# Refining a helical minibinder against cytochrome c

The target is a bacterial cytochrome c: MRRRVWPAALGWLAAACAHPAPSGELTLAEQNYFIHCMGCHGENGAGLEGQVPDLRKDLARLAALPGGRAYILRVPGVTQTSLEPERTAEVLNYTLRQFGGAEVARRITPFTAAEVAAARAIPLLEISATRAGVIEGRGLP

The starting binder has 65 residues: DEFIRKIKKAYRIFKKAIKKAKSDEDYEKLFYAFKKAYNNIGVPEKDAEQFYFKIKYVLKGLYYY

The site centres on the target's helical stretch from Phe34 to Cys40, flanked by Glu43, a loop around Gln51, and Gln80 to Ser82. The binder meets it mainly with its first and third helices. All structures and binding outcomes here are computed, not measured.

Edited residues always belong to the binder, and the partners they touch belong to the target.

## The central helix and its flanks

The first variant puts leucine in place of Ile7, which rests on target Phe34, and lysine in place of Tyr64, which lies against target Gln51. There is reason to expect stronger binding, and this becomes the current lead. Leu7 stays on Phe34, Lys64 has no stable partner, and binder Tyr38 now reaches Ile35 and the Phe34 backbone. Leucine may seat the helices better, though the edits are not tested separately.

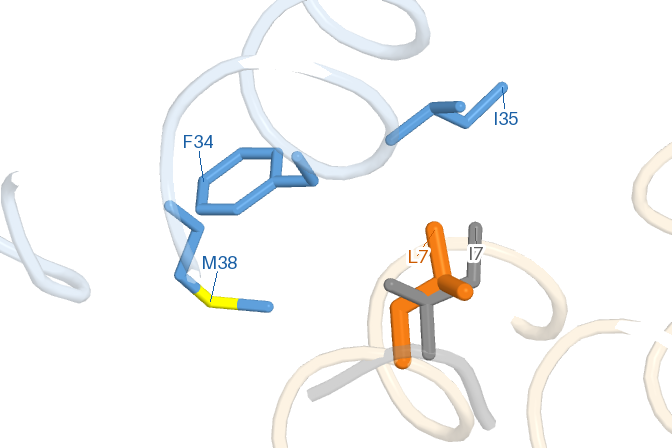
Leucine in place of Ile7, with the old side chain gray, the new one orange, and target Phe34, Ile35 and Met38 blue. These views use one predicted model apiece and draw its polar contacts as dashes; the description keeps to bonds found in a majority of the models.

Next come asparagine in place of Gln50, threonine in place of Lys54 and phenylalanine in place of Leu59. The old residues contact Gln80 to Ser82, the His36 backbone and Cys40, respectively. Computationally, this variant binds comparably to the current lead, which stays. Asn50 adds a hydrogen bond to the Ser82 backbone, Thr54 lets go, and Phe59 meets Leu48, so gains and losses may cancel.

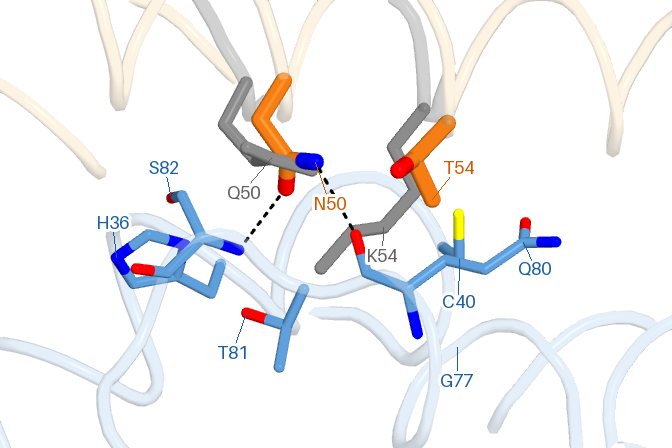
Asparagine in place of Gln50 and threonine in place of Lys54, near target His36, Gln80 and Ser82.

Another variant has methionine in place of Asp1, which grazes Leu26; threonine in place of Asp47, which touches His36 and hydrogen-bonds to Ser82; and histidine in place of Gln50, a partner of the Gln80 backbone. Incorporating these is predicted to reduce affinity. Thr47 keeps His36 and Met1 sits free, but the bonds to Ser82 and Gln80 disappear, a likely cost.

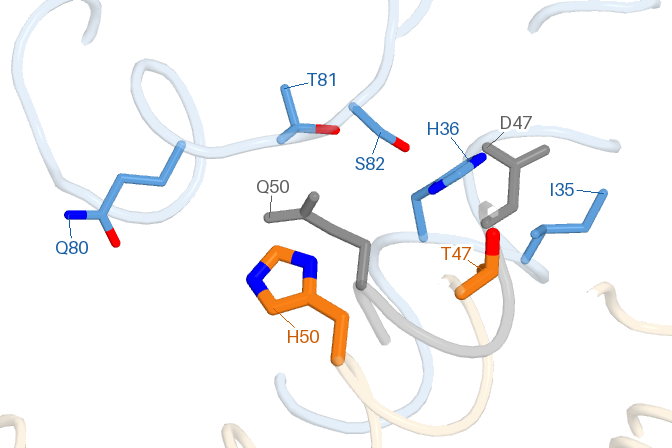
Threonine in place of Asp47 and histidine in place of Gln50, near target His36, Gln80 and Ser82.

Histidine in place of Phe3, arginine in place of Ile55 and glutamine in place of Leu62 alter residues touching target Gln31 and Ile35, Gly39, and Leu48 and Gln51, respectively. Predicted binding deteriorates sharply versus the current lead. No reliable pose emerges, perhaps because three hydrophobic contacts turn polar at once.

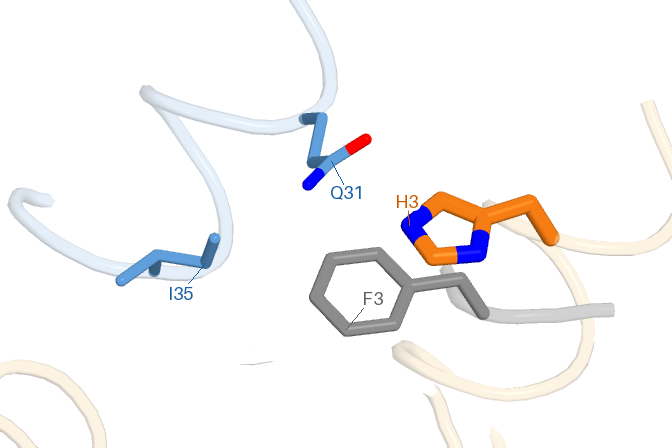
Histidine in place of Phe3, beside target Gln31 and Ile35.

A single edit follows: glutamine in place of Phe51, which lies over Gly39. There is reason to expect much stronger binding, and the edit is kept. The glutamine only brushes Ile35, His36 and Gly39, so contacts do not explain the gain. A flexible polar side chain may suit the nearby backbone better than a bulky ring.

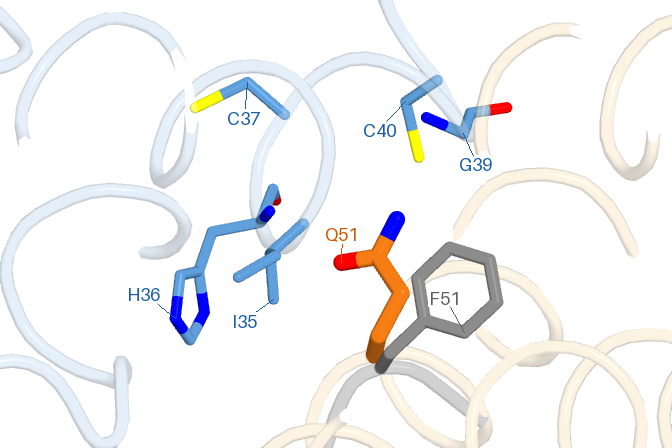
Glutamine in place of Phe51, with target Ile35, His36 and Gly39.

## The binder's tail

Arginine goes in place of Leu59, which skims target Gly39, Leu48 and Gln51, and phenylalanine in place of Tyr65, now without a stable partner. Computationally, this binder compares favorably with the current lead and replaces it. Arg59 rests on Leu48, while Phe65 meets Pro53 and Ile127. Binder Tyr63 hydrogen-bonds to Gln80, and the backbones of Lys64 and Phe65 to Ser128, suggesting a better-anchored tail.

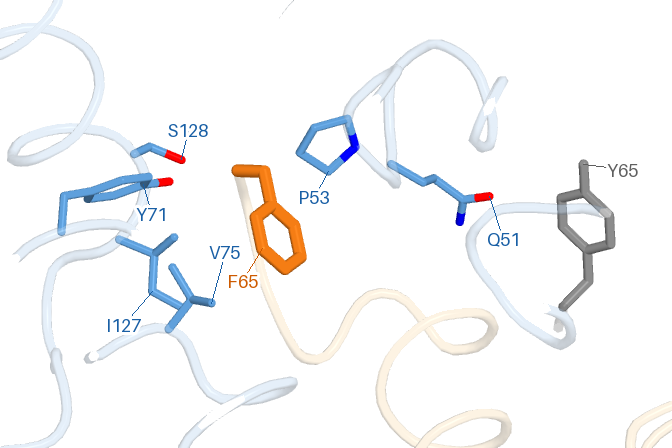
Phenylalanine in place of Tyr65, with the old binder overlaid on the new pose, near target Pro53, Ile127 and Ser128.

Threonine in place of Tyr63 removes a ring that touches Pro76 and Ile127 and hydrogen-bonds to Gln80. Incorporating it is predicted to leave affinity about the same, and tyrosine stays. New hydrogen bonds from the binder's backbone to target Gln51 and Arg131 may compensate for the ring.

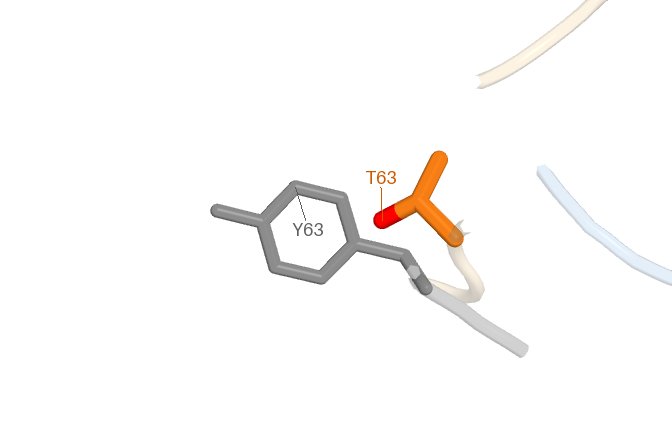
Threonine in place of Tyr63, with the old binder overlaid on the new pose.

## The first helix and the tail

Phenylalanine in place of Leu7, which sits on target Phe34, comes with isoleucine in place of Arg12, the salt-bridge partner of Glu43. Modelled binding deteriorates greatly, with no dependable pose. Crowding at position 7, the missing charge, or both could be responsible.

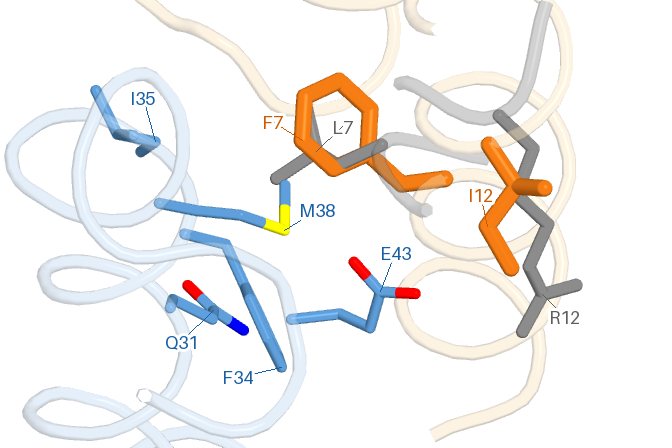
Phenylalanine in place of Leu7 and isoleucine in place of Arg12, near target Phe34, Met38 and Glu43.

Glutamate goes in place of Ile4, which contacts target Glu30, Gln31 and Phe34, and asparagine in place of Tyr11, which spans Met38, Gly39, Gly42 and Glu43. There is reason to expect weaker binding. Glu4 keeps only Phe34, Asn11 only Met38, and binder Tyr38 loses its hold. Thinner packing and an acid near Glu30 are plausible causes.

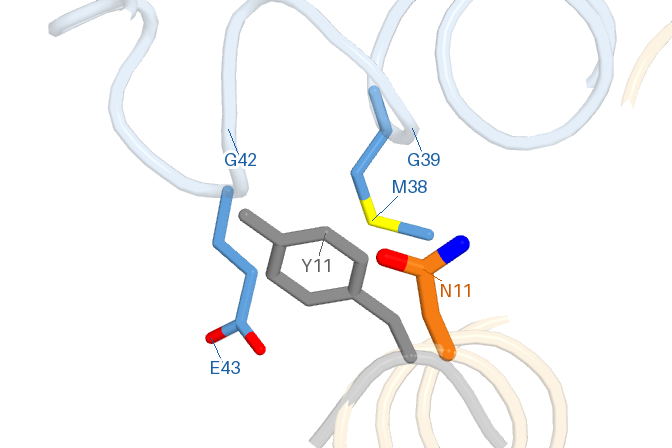
Asparagine in place of Tyr11, with target Met38, Gly39, Gly42 and Glu43.

Glutamate in place of Tyr63 again changes the residue facing Pro76, Gln80 and Ile127. Computationally, this variant compares unfavorably with the current lead. Glu63 finds no lasting partner, and its neighbours release Ser128 and Pro53. Since threonine is tolerated, the trouble is probably the charge or the lack of compensating bonds.

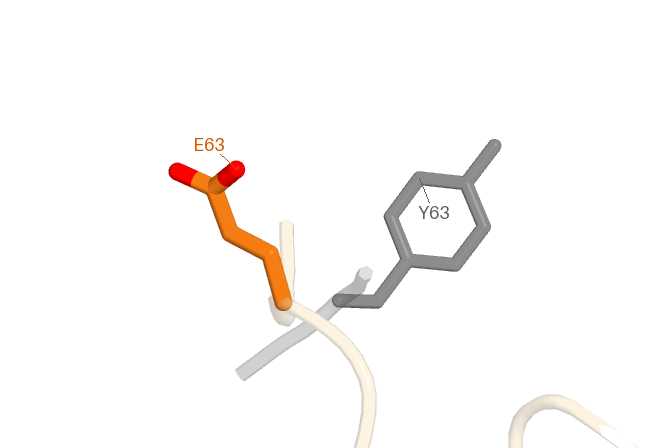
Glutamate in place of Tyr63, with the old binder overlaid on the new pose.

Leucine in place of Tyr11, the ring reaching from Met38 to Glu43, is paired with tyrosine in place of Gly61, which has no regular contact. Incorporating both is predicted to reduce affinity greatly. Leu11 retains Met38 and Gly39, Tyr61 gains nothing, and the binder shifts on the target. Either a changed fit at position 11 or lost glycine flexibility could move it.

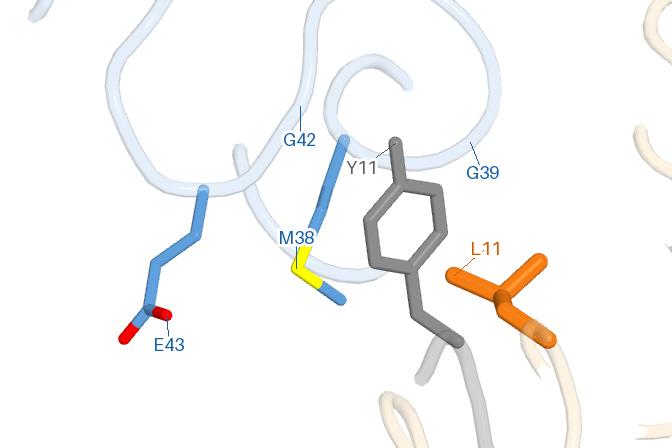
Leucine in place of Tyr11, with target Met38, Gly39, Gly42 and Glu43.

Histidine in place of Tyr11, on that same patch, comes with isoleucine in place of Lys15, which has no stable contact, and methionine in place of Lys54, which bonds to the His36 backbone. Predicted binding improves over the current lead, and all three are kept. His11 covers Met38 and Gly39 and hydrogen-bonds to the Met38 backbone. Met54 meets Pro76, while binder Gln51 takes over the His36 bond. A polar ring may suit position 11, but no edit can be credited alone.

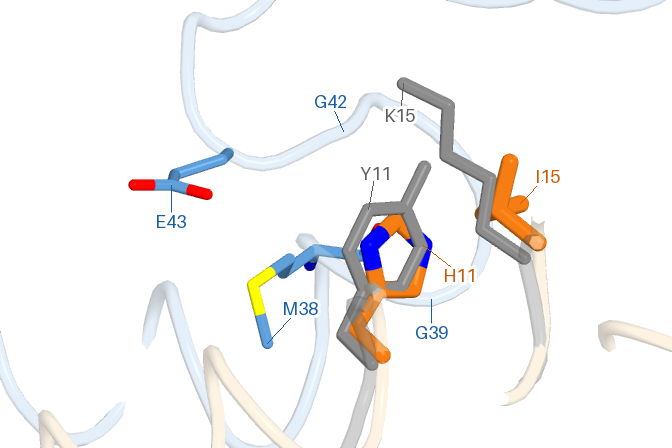
Histidine in place of Tyr11 and isoleucine in place of Lys15, with target Met38, Gly39 and Glu43.

## The core and rim of the interface

Lysine goes in place of binder Gln51, which contacts Ile35 and His36, and histidine in place of Phe65, which nestles among Pro53, Pro76 and Ile127. There is reason to expect much weaker binding. The binder cannot be placed with confidence; a buried charge or a polar ring on that hydrophobic patch might explain why.

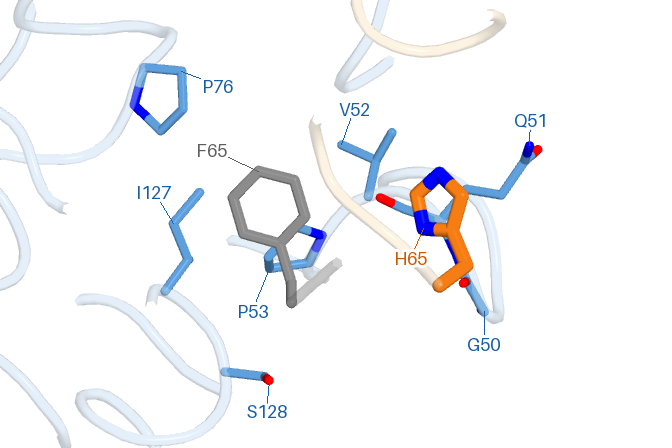
Histidine in place of Phe65, with the variant overlaid on the earlier pose, near target Pro53, Pro76 and Ile127.

Alanine in place of Leu7, against target Phe34, accompanies methionine in place of Phe65, against the two prolines and Ile127. Computationally, this variant binds far less favorably than the current lead. Ala7 scarcely reaches Phe34 and Met38, and binder Tyr38 disengages. Met65 moves to Val52 and makes backbone hydrogen bonds, which apparently cannot offset the lost packing.

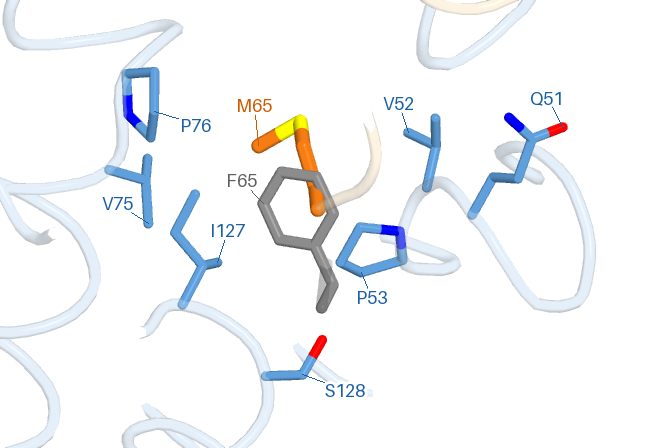
Methionine in place of Phe65, near target Val52, Pro53, Pro76 and Ile127.

Tryptophan in place of Leu7, isoleucine in place of Asp47 and tyrosine in place of Gln50 change the contact with target Phe34 and the residues bonding to Ser82 and Gln80. Incorporating them is predicted to reduce affinity severely. There is no trustworthy pose to inspect, but excess bulk and lost hydrogen bonds are reasonable suspects.

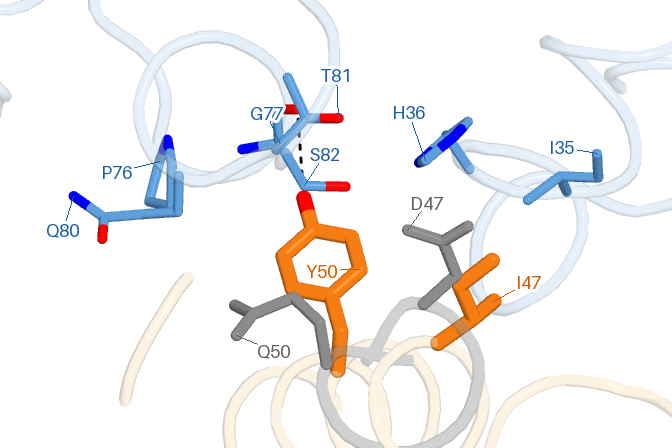
Tyrosine in place of Gln50 and isoleucine in place of Asp47, near target His36, Gln80 and Ser82.

Tyrosine in place of Arg12, which pairs with Glu43, comes with isoleucine in place of the binder's own Phe34, which touches Gly39. Predicted binding deteriorates steeply. Neither new residue holds the target, and binder His11 and Tyr38 lose their bonds to its backbone. The old residues may have helped steady that network.

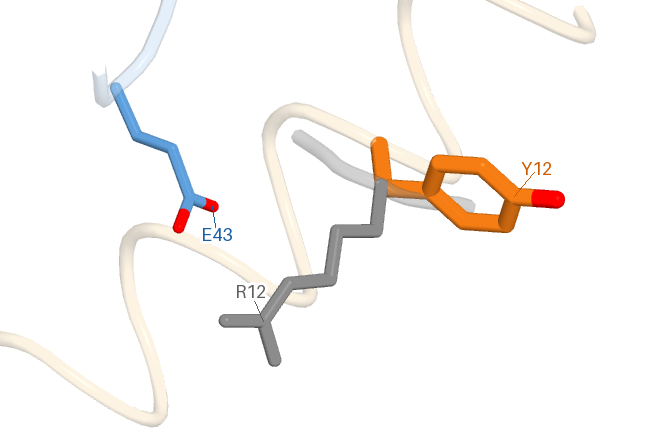
Tyrosine in place of Arg12, with target Glu43.

## The whole interface

The best design carries Leu7, His11, Ile15, Gln51, Met54, Arg59, Lys64 and Phe65. Its interface is confidently modelled, and it is predicted to bind far better than the start.

Its sequence is: DEFIRKLKKAHRIFIKAIKKAKSDEDYEKLFYAFKKAYNNIGVPEKDAEQQYFMIKYVRKGLYKF

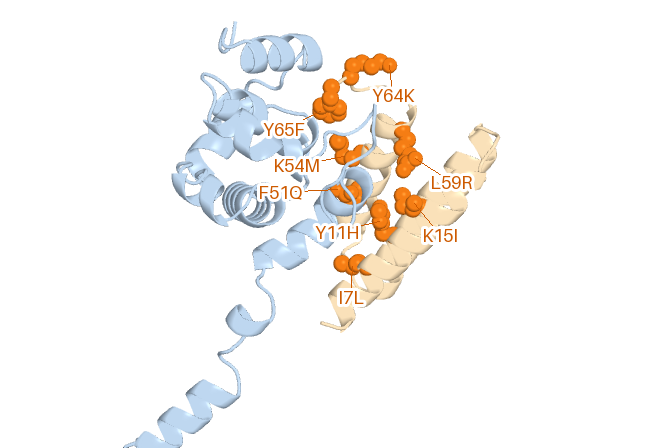
The final complex, with the target pale blue, the binder pale orange, and side chains that differ from the start as orange spheres.

The predictions favor hydrophobic packing around target Phe34 and Ile35, supplied by binder Phe3, Ile4, Tyr38 and a medium-sized aliphatic residue at position 7. They also favor a polar ring at 11, arginine at 12 opposite Glu43, and compact hydrogen-bonding side chains at 47 and 50 facing Ser82 and Gln80. The clearest single preference is glutamine over phenylalanine at binder position 51. Nonpolar residues seem to suit position 55, over Gly39 and Cys40, and position 65, where phenylalanine covers Pro53, Pro76 and Ile127.

The predictions argue directly against glutamate at 63. With less certainty, because the edits come in groups, they disfavor tiny or aromatic residues at 7, losing the salt bridge at 12, rings at 50, and new charges at 4, 51 or 55.